# Nanobody variants against a DUF2849 protein

The target, a DUF2849 domain-containing protein from Alphaproteobacteria: MKTITANRLVDGDVVWLGHNGEWVEFVEAAWILNTDEDMTSALDFAKAGEDKQYVLGTYAIDLELKDGHLQPKSLKERIRAQGPTTRLDLGKQAERHLRSA

The starting nanobody: QVQLVESGGGMVQPGGSLRLSCAASGFTFSGAYLSWVRRAPGKGPEWVSTIISMDDITSYADSVKGRFTISRDNAKNTLYLQMNSLKPEDTALYYCTAKVVEEHHSRDGLHEYWGQGTQVTVSS

The site takes in target H19, the stretch from W23 to N34, the strands and loop from L65 to L70, and the terminal segment from E95 to A101. Numbering is sequential along each chain, not an antibody scheme. All structures and binding effects here are computed and await experimental testing. Each variant is compared with the template, the best design so far.

## The CDR3 and CDR2 loops

What does D108→L do in CDR3? It is predicted to be harmless, but brings no gain and is not kept. Aspartate hydrogen-bonds to target H97, whereas leucine rests against target E25 and F26. Binder W114 also loses contact with target L98 and R99, so gains and losses may cancel.

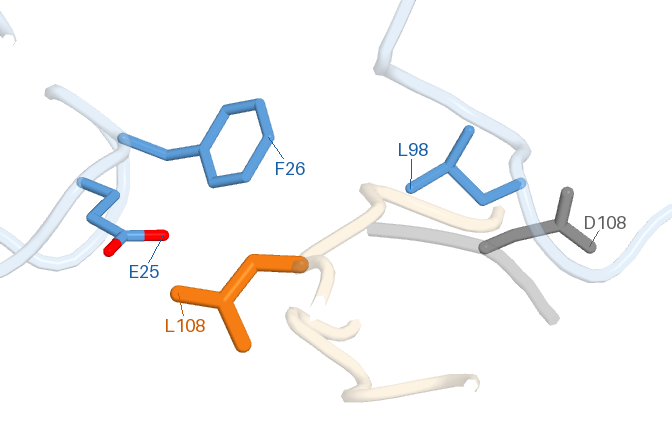
D108→L near target E25, F26 and L98, with the old binder laid onto the new pose, the old side chain gray, the new one orange and target residues blue. Only one of the repeated predictions is pictured each time, with dashes for its possible hydrogen bonds; the text goes by what most predictions agree on, which may be fewer bonds.

How does the same swap, D55→L, fare in CDR2? Computed binding goes down. Aspartate hydrogen-bonds to target H19 and touches I32. Leucine's side chain cannot make that bond, a plausible cause, though the variant has no reliable pose to inspect.

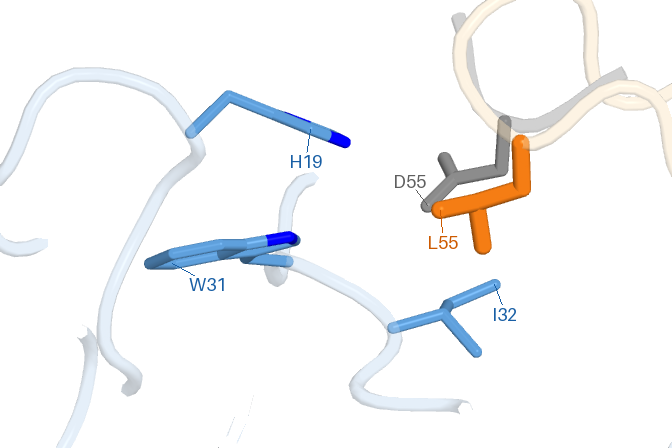
D55→L laid onto the template's pose, beside target H19, W31 and I32.

What follows from G109→S in CDR3? The modelled interaction gets stronger, and this becomes the template. Glycine grazes target F26 and E95, and serine adds only a brush with H97. Nearby, binder R107 gains a salt bridge to target D13 and binder D108 a backbone hydrogen bond to target E25, while some contacts with target R99 and A101 disappear. Serine, being less flexible, may act by reshaping the loop.

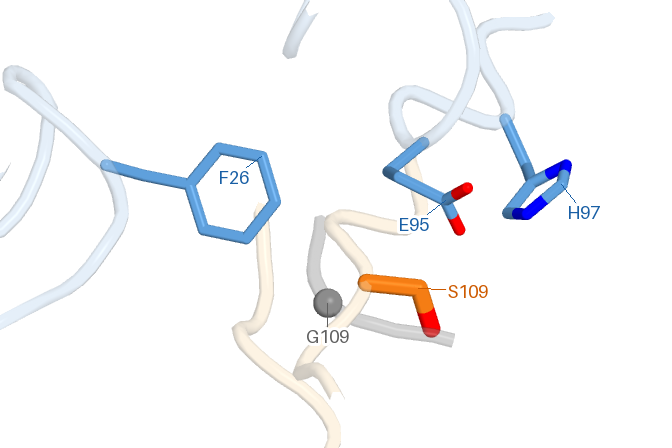
G109→S with target F26, E95 and H97.

What if I57→A in CDR2 accompanies S109→G? The variant is much less likely to bind, by the model, and cannot be placed with confidence. It shortens a side chain that lay against target I32 and undoes the helpful serine. Either loss could contribute.

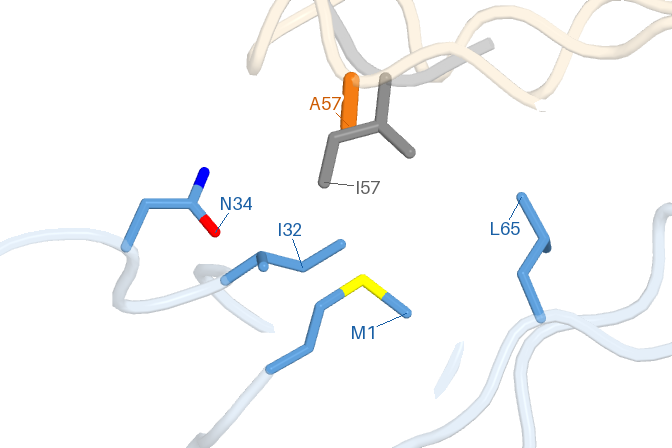
I57→A among target M1, I32, N34 and L65.

How do M54→S and T58→K work together in CDR2? They are predicted to weaken binding. Methionine's contact with target H19 vanishes, as does the bridge from binder R107 to target D13. Neither residue at binder position 58 steadily touches the target, but lysine may still share the blame.

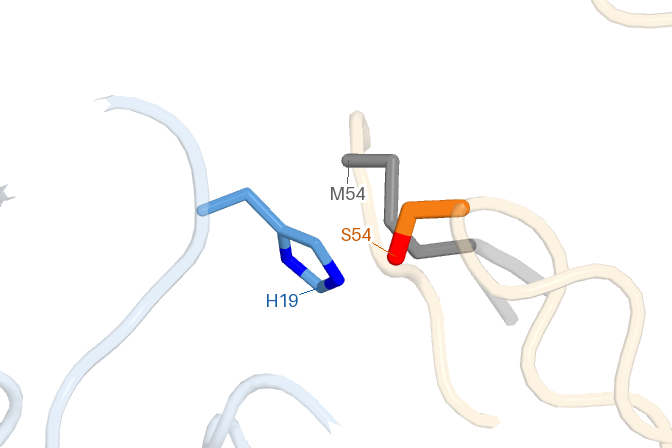
M54→S beside target H19.

And D55→G? Computed binding falls sharply, leaving no dependable pose. In the template, aspartate hydrogen-bonds to both target H19 and the backbone of target I32. Glycine removes that side chain and may also loosen CDR2.

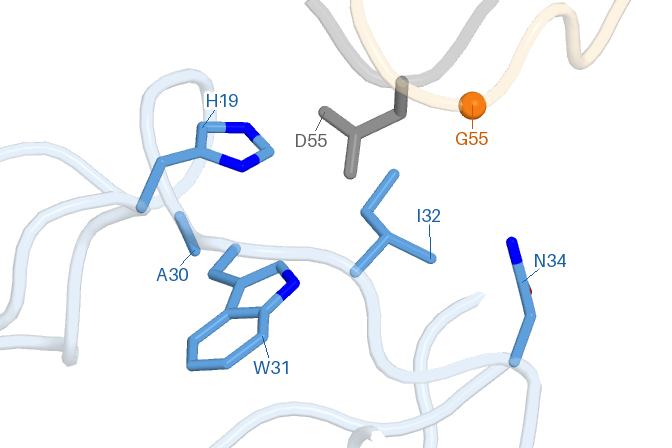
D55→G with target H19, A30, W31, I32 and N34.

## CDR1

What comes of Y33→I? It is predicted to be helpful and joins the template. Isoleucine keeps tyrosine's packing against target E28 and L70 but gives up hydrogen bonds to the backbone of target G68 and L70. Binder T50 now reaches target L65 and G68, and binder V101 reaches target A29. The smaller hydrophobic side chain may let these neighbours settle closer.

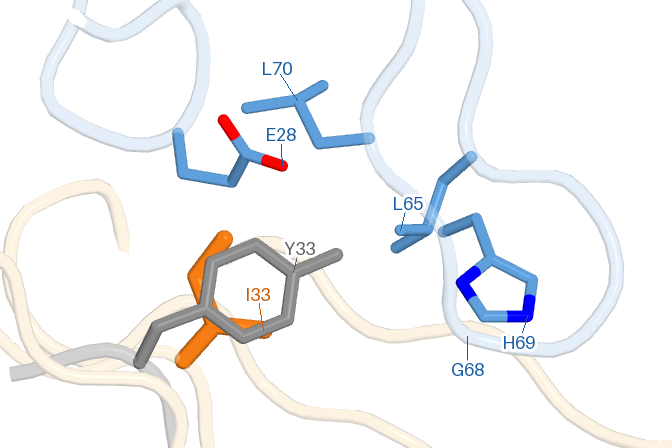
Y33→I among target E28, L65, G68, H69 and L70.

## CDR3 along the target's terminal strand

Does Y113→N matter? Computed binding holds level, and the template stays. Tyrosine only skims target S100, and asparagine makes no lasting contact, so the ring seems to contribute little. Binder V101 loses its contact with target A29 at no evident cost.

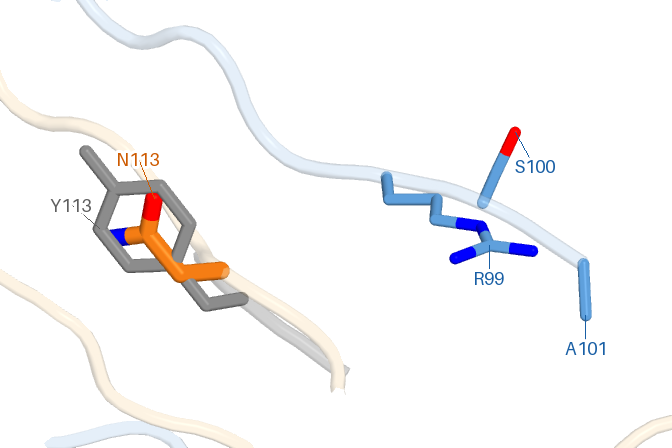
Y113→N beside target R99, S100 and A101.

What about H111→N? The mutation is predicted to be neutral and is not carried forward. Asparagine touches target H97, as histidine does, and adds packing and a hydrogen bond with target R99. The contacts do not explain why this brings no benefit.

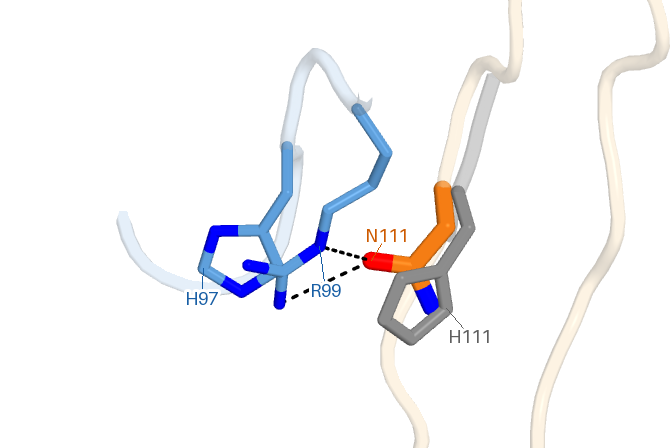
H111→N with target H97 and R99.

What happens when D108→N is paired with L110→K? The modelled interaction gets weaker. Asparagine still hydrogen-bonds to target E25 but leaves F26. Lysine gains a salt bridge to target E28, yet loses leucine's contact with target R96 and its backbone hydrogen bond to H97. The new charge pair may not repay those losses, though the two mutations cannot be judged separately.

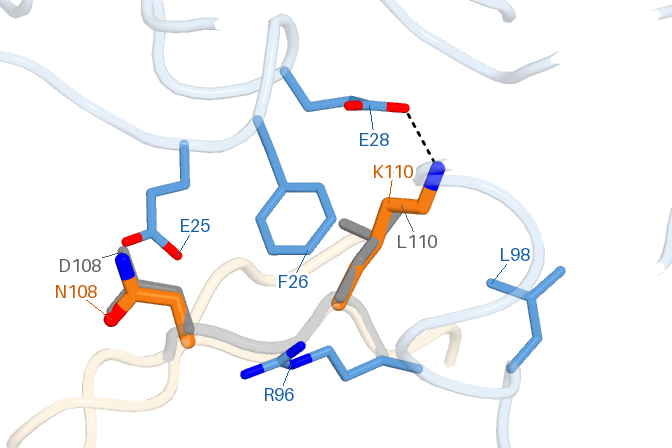
L110→K and D108→N near target E25, F26, E28, R96 and L98.

How does S109→G combine with E112→Y? Computed binding goes far down. Tyrosine keeps glutamate's contact with target L98, reaches R96 and makes backbone hydrogen bonds with H97 and R99. Meanwhile, glycine no longer brushes target H97, and binder D108 loses its backbone bond to target E25. That bond arrived with serine, suggesting a change in loop shape, but tyrosine may carry its own cost.

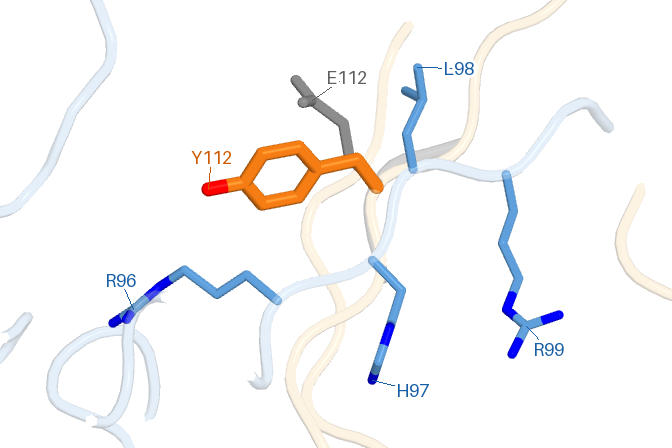
E112→Y along target R96, H97, L98 and R99.

## Across CDR2 and CDR3

What is the effect of M54→Y with D55→S? The pair is predicted to be very harmful. Tyrosine lies against target H19, as methionine does, but serine loses aspartate's hydrogen bond there and only grazes target I32 and N34. Binder T50 also leaves target L65. Losing aspartate is a likely cause, given the other variants at 55, although tyrosine is not tested alone.

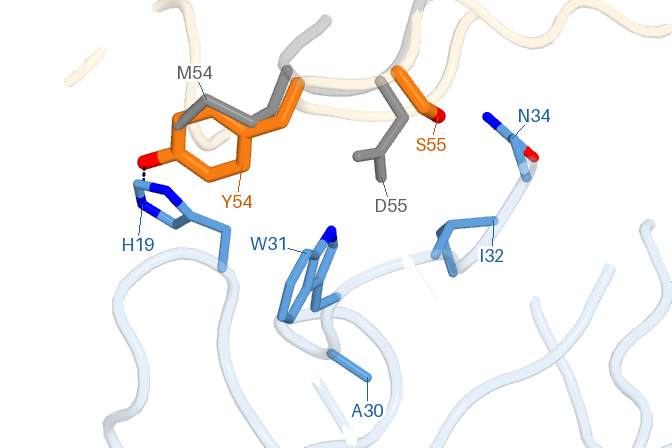
D55→S and M54→Y near target H19, A30, W31, I32 and N34.

Does Y113→Q shift anything? The variant is about as likely to bind, by the model, and tyrosine stays. Like asparagine, glutamine gives up the faint touch on target S100 and finds no steady partner.

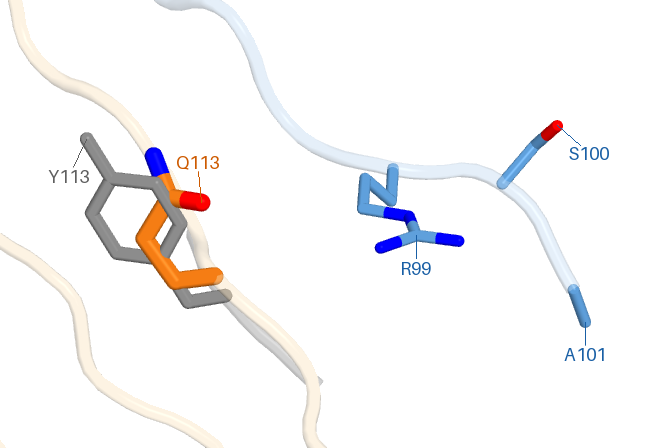
Y113→Q beside target R99, S100 and A101.

How does CDR2 respond to I52→M? The mutation is predicted to weaken binding greatly, and no trustworthy pose emerges. Isoleucine sits against a hydrophobic cluster of target I32, L65 and L70. Methionine is also hydrophobic but longer and unbranched, so shape probably matters here.

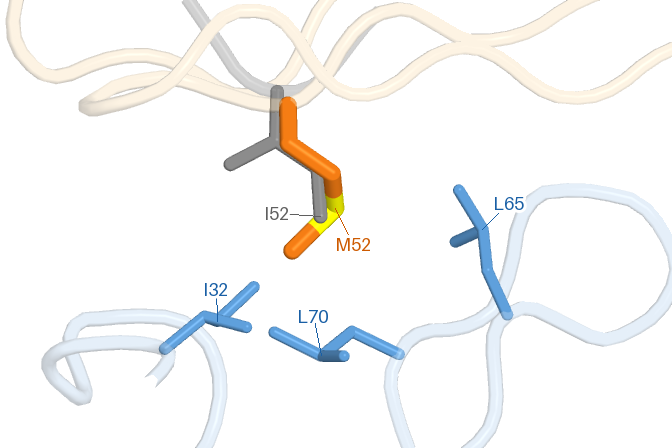
I52→M laid onto the template's pose, with target I32, L65 and L70.

What do E103→R and D108→E do in CDR3? Computed binding goes up, and both enter the template. Arginine has no steady contact, but it replaces a negative charge close to target E22. The longer glutamate at 108 remains near the like-charged target E25, yet adds a hydrogen bond to its backbone and reaches target V24. Reduced repulsion, better reach or both could be responsible.

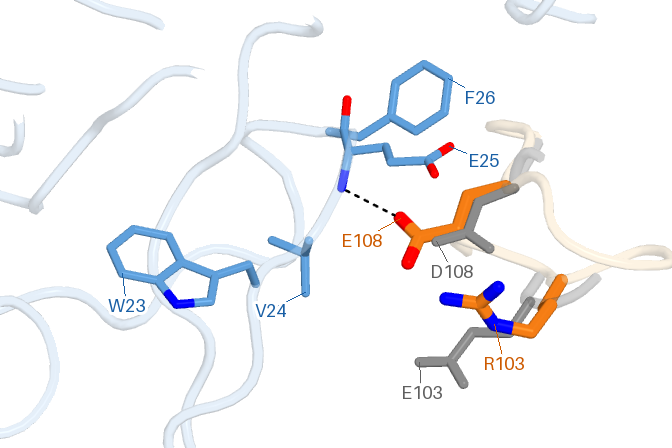
D108→E and E103→R with target W23, V24, E25 and F26.

And S59→E in CDR2? The modelled interaction is essentially unchanged, so serine stays. Both residues touch target L65, and the added charge finds no partner.

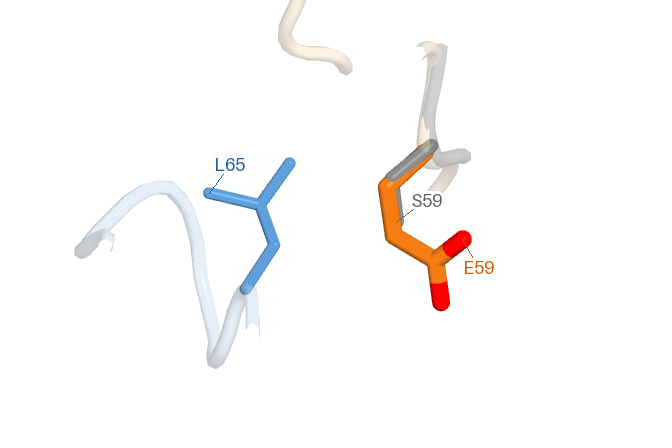
S59→E beside target L65.

## The whole interface

The best design carries Y33→I, E103→R, D108→E and G109→S, and by the model it is far more likely to bind than the start.

Its sequence: QVQLVESGGGMVQPGGSLRLSCAASGFTFSGAILSWVRRAPGKGPEWVSTIISMDDITSYADSVKGRFTISRDNAKNTLYLQMNSLKPEDTALYYCTAKVVERHHSRESLHEYWGQGTQVTVSS

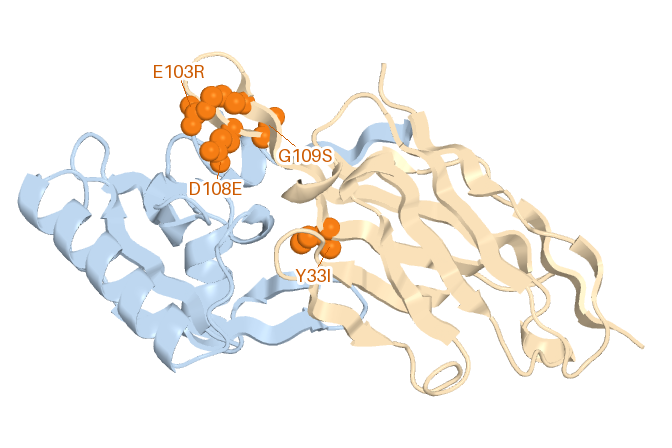
The final complex, with the target pale blue, the binder pale orange and side chains that differ from the start as orange spheres.

What does this target want from a binder? Around target I32, L65 and L70, the predictions favor branched hydrophobic side chains: binder I33, I52 and probably I57. Beside them they favor binder D55, hydrogen-bonded to target H19, since every variant that replaces it lowers computed binding.

In CDR3, they favor serine at 109 and, as a pair, arginine at 103 with glutamate at 108. Binder L110 lies against target F26, E28 and R96, while the backbones of binder L110, E112 and W114 bond to the target's terminal strand. Binder positions 59, 111 and 113 tolerate the polar replacements tried.

The predictions argue against methionine at 52 and against leucine or glycine at 55. With less certainty, because the mutations come in pairs, they also disfavor shortening 54 or 57 and placing lysine at 110. Extra hydrogen bonds alone are a poor guide here: some variants gain them to no advantage, while Y33→I gives them up and is predicted to bind better.